Nanobody variants against a CHY-type domain-containing protein

The target was a CHY-type domain-containing protein from Bacillales.

Target sequence: MKIYGFPVDEQGRCKHYYGQNDIVSIKFKCCRKYYPCYKCHKEAAKHHTELWRKEEFHKKAILCGECKHEISIESYLRNGKCHHCTAFFNPHCSKHYHLYFDSTE

Starting nanobody, numbered sequentially along the chain: EVQLLESGGGEVQPGGSLRLSCAASGFTLSTDTTSWYRQAPGKQREWVSVILPDGTTLYAESVKGRFTISRDNAKNTLYLQMSSLRAEDTAVYYCTSFRQVRGELVIENTYWGQGTLVTVKP

Co-folded model of the target and the binder:
Amino acid sequence: MKIYGFPVDEQGRCKHYYGQNDIVSIKFKCCRKYYPCYKCHKEAAKHHTELWRKEEFHKKAILCGECKHEISIESYLRNGKCHHCTAFFNPHCSKHYHLYFDSTE
Amino acid sequence: EVQLLESGGGEVQPGGSLRLSCAASGFTLSTDTTSWYRQAPGKQREWVSVILPDGTTLYAESVKGRFTISRDNAKNTLYLQMSSLRAEDTAVYYCTSFRQVRGELVIENTYWGQGTLVTVKP
């Protein structure tokens, strides 16, 4: 599994967000690569960001840093933890969902 | 053969100090991102600290100001200097290393040591 950008550990913490629960990496629609956060993508990628559309939320584009299972966008947006291993994700990430996902119909 | 071997754990009184070592063989630490983790019995593994290839260090809030991560490139060894130890620091401590490739930072392989036990007496 490859994580792009500026990771500081194998669980997906990065130079921008490195709290205990900052263990989510997101696959970006535009390049199909996992980055720890939107800042990592903005700084490292040389292309325009494309958001996942609501009809695509069934796709596995979320990586749990604890168990390394891929999770659907729908499951990630619904839960504050990994449904495979029950590890908790940072609840403040919800403030940034609009940078990855377009929930409009 | 790639190996990480931790040492320096033991029993210590509250307020005491310990220095953990992690000797690497089969690869060069200075080109990897290397970290310390810990796991207390019955709890999730907790990230503690990291040192990047460029020497940048970051710490978990719970240990900031008490722990210092460092690297000796000539000895290919990672250190964790722990001071002002508390009962909640009791855990098995692990070092990890992961390789970055090409101009982009990419995690392909992660290596783990076997751990060293730190016990801070109540």
């Amino acid at each position: 599994m490859k994580i792009y950008g500026f990771p500081v550990d194998e669980q997906g913490r990065c130079k921008h967000y490195y709290g205990q629960n900052d263990i989510v990496s997101i696959k970006f629609k535009c390049c199909r690569k996992y980055y720890p956060c939107y800042k990592c993508h903005k700084e490292a990628a040389k292309h325009h960001t494309e958001l996942w559309r609501k009809e695509e939320f069934h796709k596995k584009a979320i990586l749990c840093g604890e168990c390394k299972h891929e999770i659907s966008i729908e499951s990630y947006l619904r839960n504050g933890k990994c449904h495979h291993c029950t590890a908790f994700f940072n609840p403040h990430c919800s403030k940034h969902y609009h940078l990855y996902f377009d929930s409009t119909e | 053969e790639v190996q990480l071997l931790e040492s320096g754990g033991g029993e210590v009184q509250p307020g005491g100090s310990l220095r953990l070592s992690c000797a690497a063989s089969g690869f060069t630490l200075s080109t990897d991102t290397t970290s310390w983790y810990r796991q207390a019995p019955g709890k999730q593994r907790e990230w503690v600290s990291v040192i990047l290839p460029d020497g940048t260090t970051l710490y978990a809030e719970s240990v900031k100001g008490r722990f210092t991560i460092s690297r000796d490139n000539a000895k290919n060894t990672l250190y964790l200097q722990m001071s002002s130890l508390r009962a909640e620091d009791t855990a098995v401590y692990y070092c990890t290393s992961f390789r970055q490739v090409r101009g982009e930072l990419v995690i392909e392989n992660t290596y783990w040591g076997q751990g060293t036990l730190v016990t801070v007496k109540p």

All structures and outcomes here were predicted by computation rather than measured.

Round 1 changed glutamine 100 to leucine in the binder's CDR3, where the glutamine only grazed target Pro7. The modelled interface improved, and the variant became the parent. Leu100 rested against Pro7, and binder Leu105 gained contact with target Ile3. A nonpolar side chain probably suited the proline ring better than an amide did.

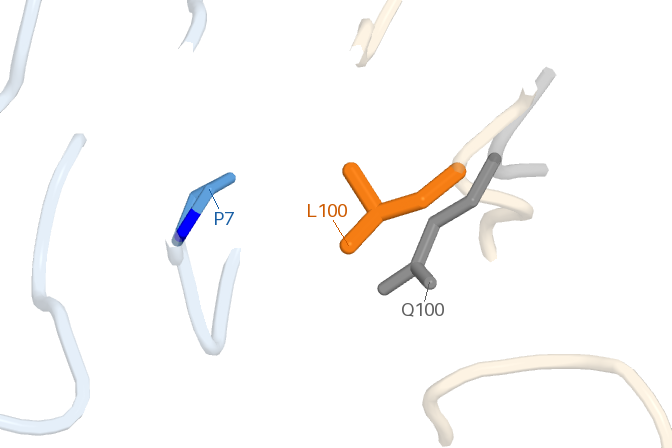
Glutamine 100 to leucine beside target Pro7, with the old side chain gray, the new one orange and the target blue. Each close-up shows one of several predicted models, with close polar atoms joined by dashes; the description keeps to bonds found in a majority of the models.

Round 2 changed phenylalanine 98 to lysine in CDR3, replacing a ring that lay against target Val8 and Asp9. The result was a large predicted loss. No reliable pose emerged, so contacts could not explain it, though a flexible, charged chain was plausibly a poor cover for Val8.

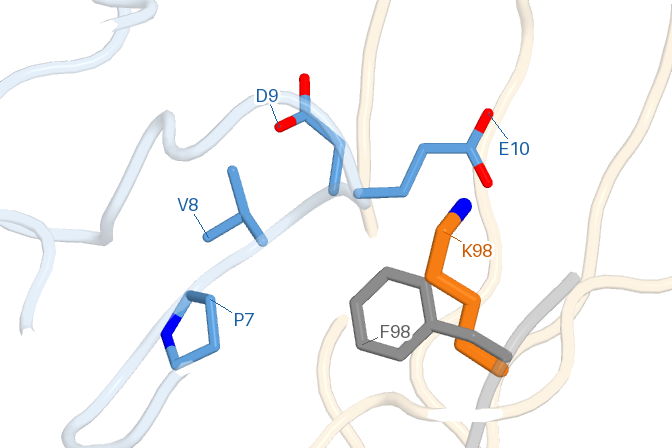
Phenylalanine 98 to lysine, with target Pro7 through Glu10.

In round 3 the edit was glutamate 108 to leucine, at a CDR3 residue hydrogen bonded to the backbone of target Met1. Predicted affinity was lower. Leu108 found no lasting contact, and binder Leu100 came off target Pro7. Leucine's side chain cannot accept a hydrogen bond, so the loop may have lost an anchor.

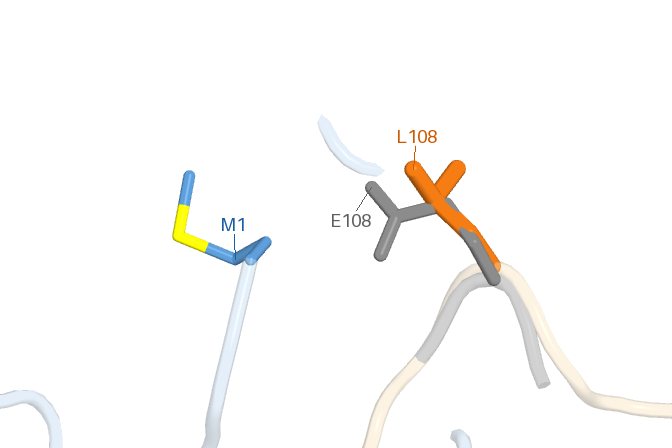
Glutamate 108 to leucine, with target Met1.

Round 4 took valine 106 to glutamate, where CDR3 leaned on target Lys2. The edit was predicted to be harmless but was not kept. Glu106 still touched Lys2 without forming a salt bridge, suggesting that opposite charge alone added little.

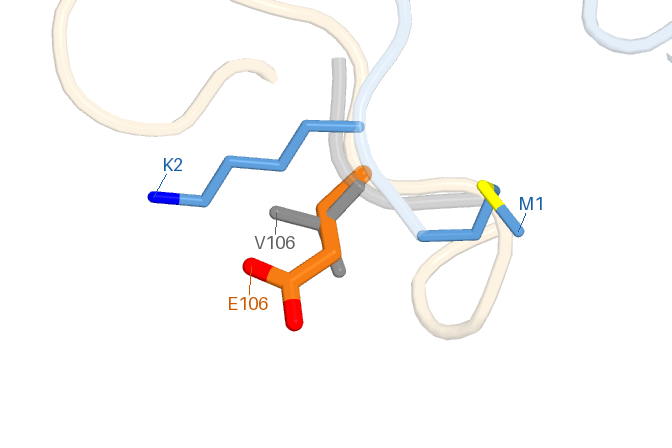
Valine 106 to glutamate, with target Met1 and Lys2.

Round 5 changed phenylalanine 98 to tyrosine, adding a hydroxyl to the ring over target Val8 and Asp9. The modelled interface deteriorated. Tyr98 kept both contacts and reached target Glu10, but binder Leu100 lost target Pro7. Accommodating the hydroxyl may have disturbed the neighbouring packing.

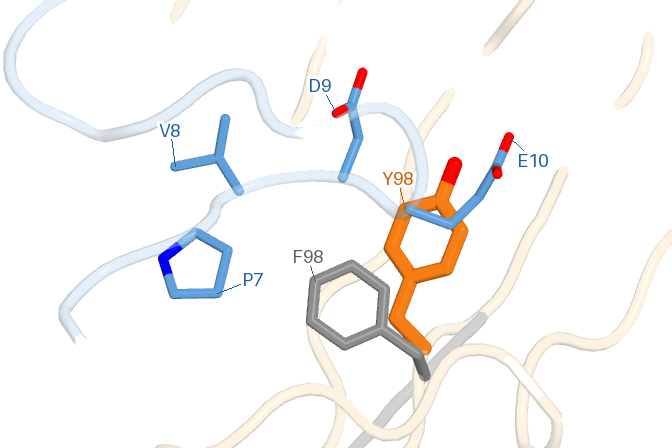
Phenylalanine 98 to tyrosine, with target Pro7 through Glu10.

Round 6 changed tyrosine 59 to leucine in CDR2, at a residue that just brushed target Tyr18. Predicted affinity was about level, and the parent stayed. Leucine made equally faint contact, as might be expected at the rim of an interface.

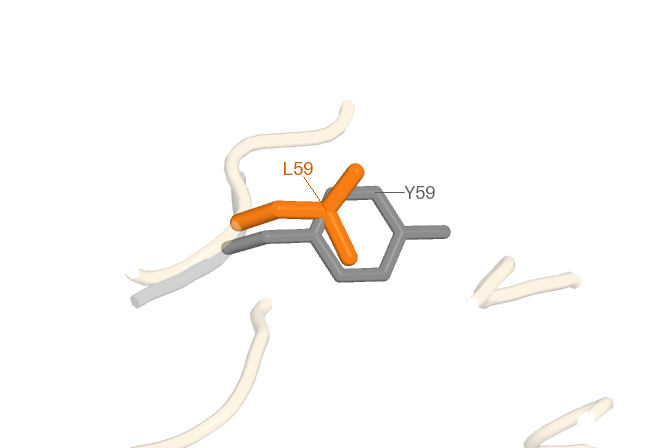
Tyrosine 59 to leucine, with no target residue near enough to draw.

Round 7 combined valine 50 to leucine with leucine 52 to aspartate, at two CDR2 residues touching target Val8. Together they were predicted to be very harmful. Leu50 still met Val8, while Asp52 had no stable partner. Replacing nonpolar packing with a charge was a likely cause, though the extra bulk at 50 could also have contributed.

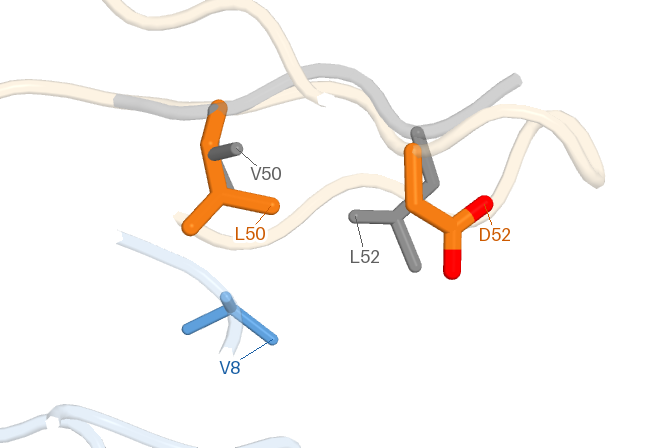
Valine 50 to leucine and leucine 52 to aspartate, with target Val8.

Round 8 changed valine 50 to tyrosine, again at the contact with target Val8. This was predicted to destabilize the complex. Tyr50 kept Val8 and hydrogen bonded to target Asp9, and binder Trp47 and Phe98 gained contacts. However, binder Leu100 and Leu105 lost their packing against target Pro7 and Ile3, respectively. The large ring may have shifted the target at CDR3's expense.

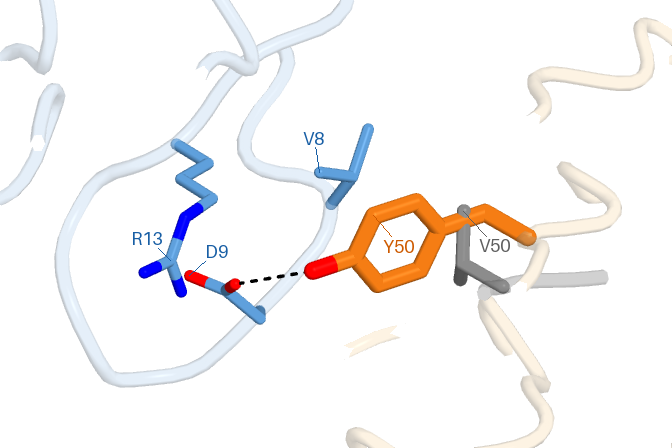
Valine 50 to tyrosine, with target Val8, Asp9 and Arg13.

Round 9 paired leucine 52 to threonine with glutamate 108 to proline. The old residues had touched target Val8 and the target Met1 backbone, respectively. The pair gave a predicted loss. Neither replacement held a contact, and although binder Thr110 gained a hydrogen bond to target Glu10, binder Leu100 and Ile107 lost packing against target Pro7 and Met1. Either edit could have loosened the fit.

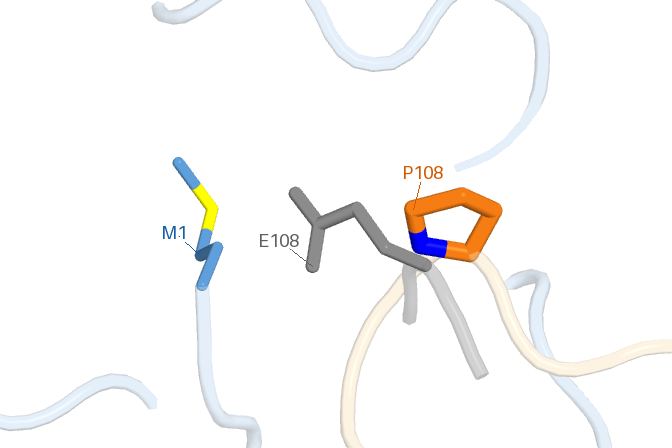
Glutamate 108 to proline, with target Met1.

Round 10 changed aspartate 32 to tyrosine in CDR1 and arginine 102 to glycine in CDR3. Neither old residue touched the target consistently. Predicted affinity was higher, and both edits joined Leu100 in the parent. The new residues also lacked steady contacts, but binder Glu104 gained packing against target Lys2 and a hydrogen bond to target Tyr4. The effect seemed indirect, perhaps through loop shape, and could not be assigned to either edit.

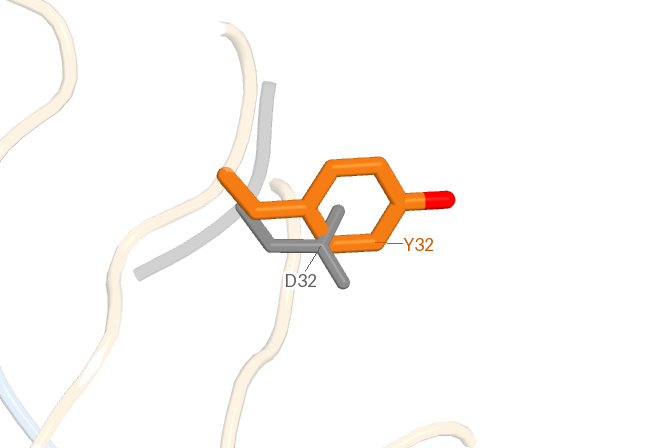
Aspartate 32 to tyrosine, with no target residue near enough to draw.

Round 11 took leucine 105 to tryptophan in CDR3. The leucine lay against target Pro7 and shared a backbone hydrogen bond with target Ile3. The edit was predicted to be neutral and was not carried forward. Trp105 kept that bond and touched target Ile3, Pro7 and Glu10. Binder Tyr37 also reached Glu10 while binder Thr110 lost it, so the rearrangements may have cancelled out.

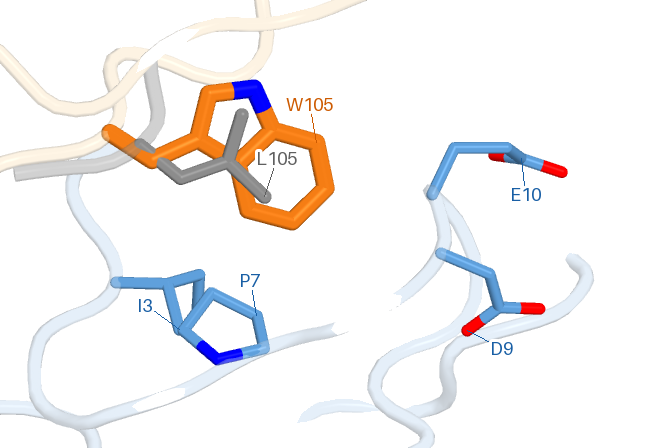
Leucine 105 to tryptophan, with target Ile3, Pro7, Asp9 and Glu10.

Round 12 changed phenylalanine 98 to arginine, removing the ring from target Val8 and Asp9. The modelled interface deteriorated sharply. Arg98 touched only target Glu10, binder Thr33 lost Val8, and binder Tyr37 and Trp47 lost packing against Asp9. Taken with lysine and tyrosine, this suggested that the site preferred a wholly nonpolar ring despite the nearby acids.

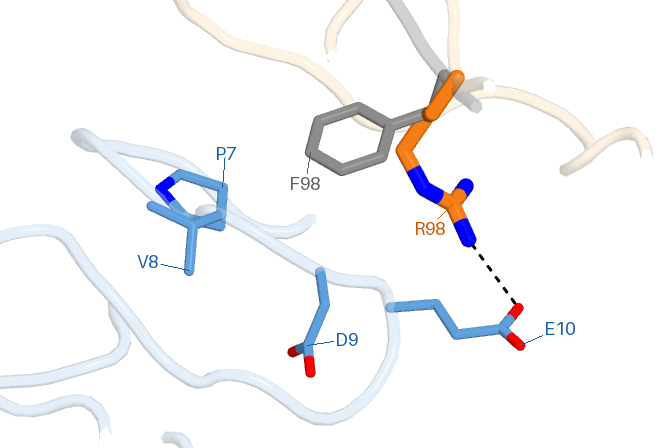
Phenylalanine 98 to arginine, with target Pro7 through Glu10.

In round 13 the edit was valine 106 to isoleucine, at the contact with target Lys2. Predicted affinity hardly moved, and the parent was retained. Isoleucine touched Lys2 as valine and glutamate had, so side-chain identity seemed to matter little here.

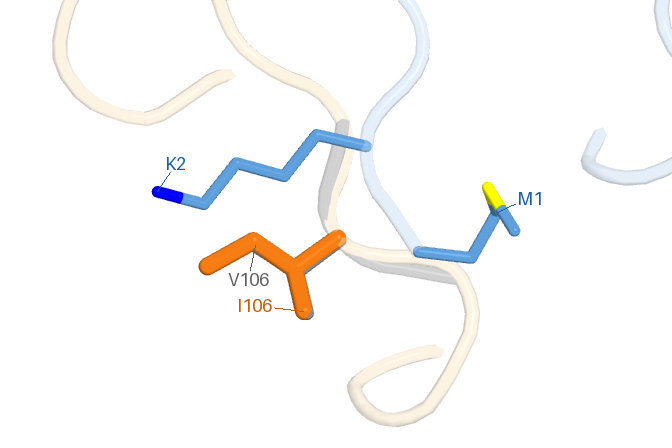
Valine 106 to isoleucine, with target Met1 and Lys2.

Round 14 changed glycine 103 to methionine in CDR3, where the glycine only skimmed target Ile3, Tyr4 and Gly5. This was a predicted gain, and the variant became the parent. Met103 formed a backbone hydrogen bond with Gly5 and settled against target Gly5, Phe6 and Ala44, while binder Glu108 added packing against target Met1. The side chain probably covered unused surface and steadied the backbone pairing.

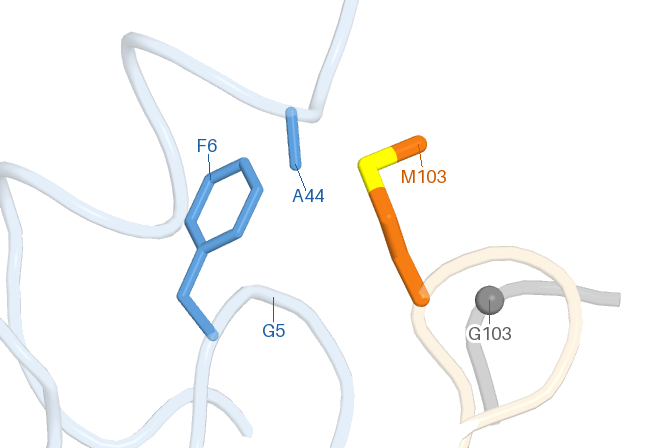
Glycine 103 to methionine, with target Gly5, Phe6 and Ala44.

Round 15 took methionine 103 to isoleucine, at the contact with target Gly5, Phe6 and Ala44. The edit was predicted to be harmless, and methionine stayed. Ile103 kept the backbone bond and the Gly5 and Ala44 contacts, trading Phe6 for target Tyr4. Either hydrophobic shape apparently served.

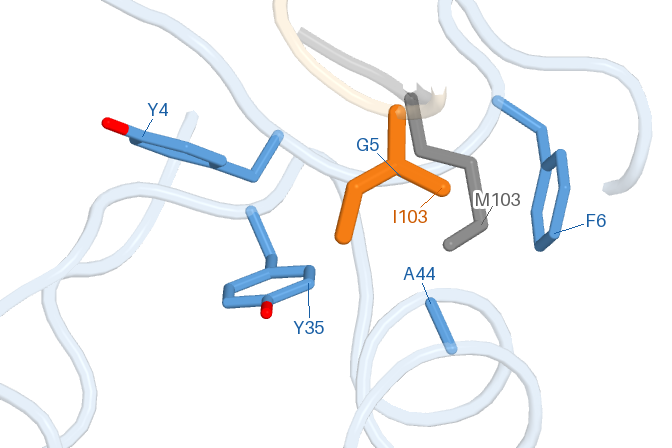
Methionine 103 to isoleucine, with target Tyr4, Gly5, Phe6, Tyr35 and Ala44.

Round 16 changed leucine 105 to histidine, where the leucine covered target Pro7 and paired with the backbone of target Ile3. Predicted affinity was far lower. His105 instead touched target Phe6 and hydrogen bonded to the target Gly5 backbone. Binder Met103 lost Gly5 and binder Leu52 lost target Val8, although binder Glu104 gained a salt bridge to target Lys33. Since tryptophan had been tolerated, polarity seemed likelier than size to have displaced the loop.

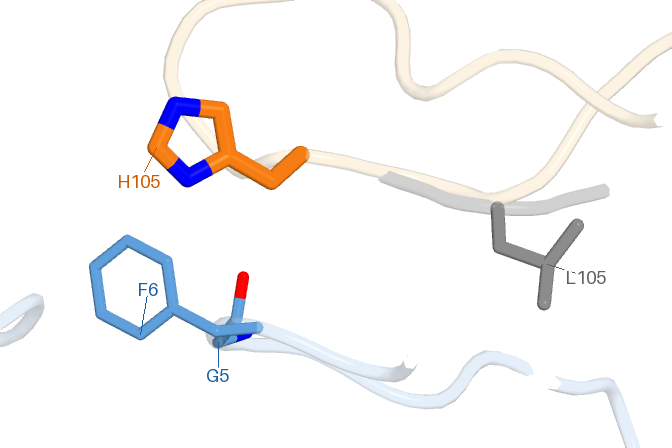
Leucine 105 to histidine, with the old binder overlaid on the new pose beside target Gly5 and Phe6.

Round 17 combined isoleucine 107 to tryptophan with glutamate 108 to valine in CDR3. Both old residues touched target Met1 and hydrogen bonded to its backbone, and Ile107 also met target Ile3 and Lys68. The pair was predicted to destabilize the complex greatly. Trp107 lay against target Ile3 and Glu10, Val108 held no contact, and binder Met103 lost packing against target Gly5. Releasing Met1 probably mattered, though the two edits' shares were unresolved.

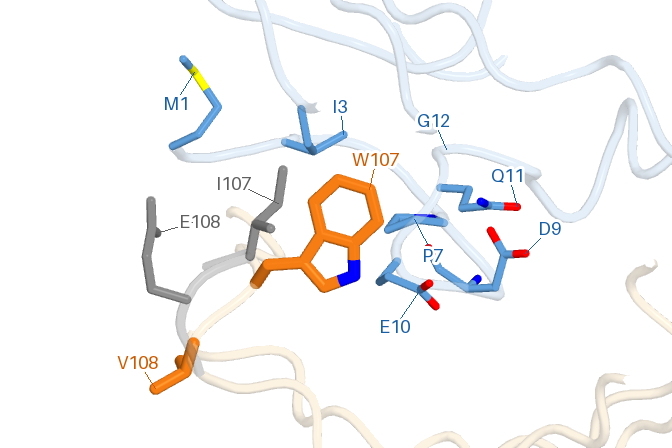
Isoleucine 107 to tryptophan and glutamate 108 to valine, with target residues including Met1, Ile3 and Glu10.

The best design was the parent from round 14, carrying Tyr32, Leu100, Gly102 and Met103. Its predicted affinity was far higher than the starting nanobody's, and its interface was modelled with confidence.

Final sequence: EVQLLESGGGEVQPGGSLRLSCAASGFTLSTYTTSWYRQAPGKQREWVSVILPDGTTLYAESVKGRFTISRDNAKNTLYLQMSSLRAEDTAVYYCTSFRLVGMELVIENTYWGQGTLVTVKP

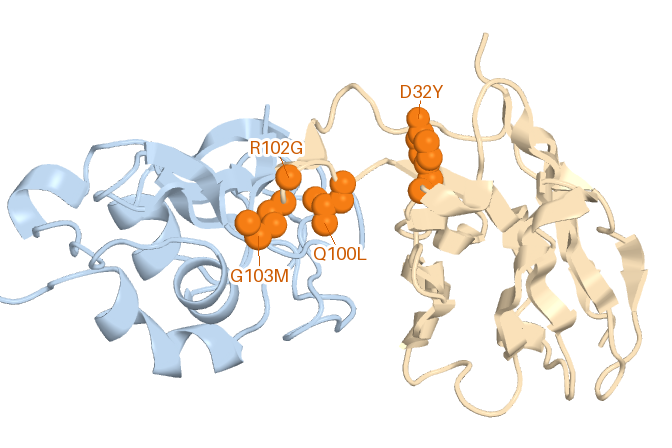
The whole final complex, with the target pale blue, the binder pale orange and side chains that differ from the start as orange spheres.

The predictions favored a CDR3 running along the target's N-terminal segment, with binder positions 103, 105 and 107 making backbone hydrogen bonds to target Gly5, Ile3 and Met1. Hydrophobic side chains suited this stretch: leucine at 100 and leucine or tryptophan at 105 over target Pro7, and methionine or isoleucine at 103 toward target Ala44. Glutamate was favored at 108, where it could bond to the Met1 backbone. Binder positions 59 and 106 tolerated the edits tried, while Tyr32 and Gly102 were supported only as a pair.

Around target Val8, the predictions favored phenylalanine at binder position 98 and a compact valine at 50. Binder Leu52, like Ile107, looked worth keeping, though neither was edited alone. The framework's Tyr37 and Trp47 also met target Asp9 but were never varied. The edits to avoid in these models were a positive charge or hydroxyl at 98, a large ring at 50, histidine at 105, and anything that released target Met1. New contacts did not make up for disrupting CDR3's fit.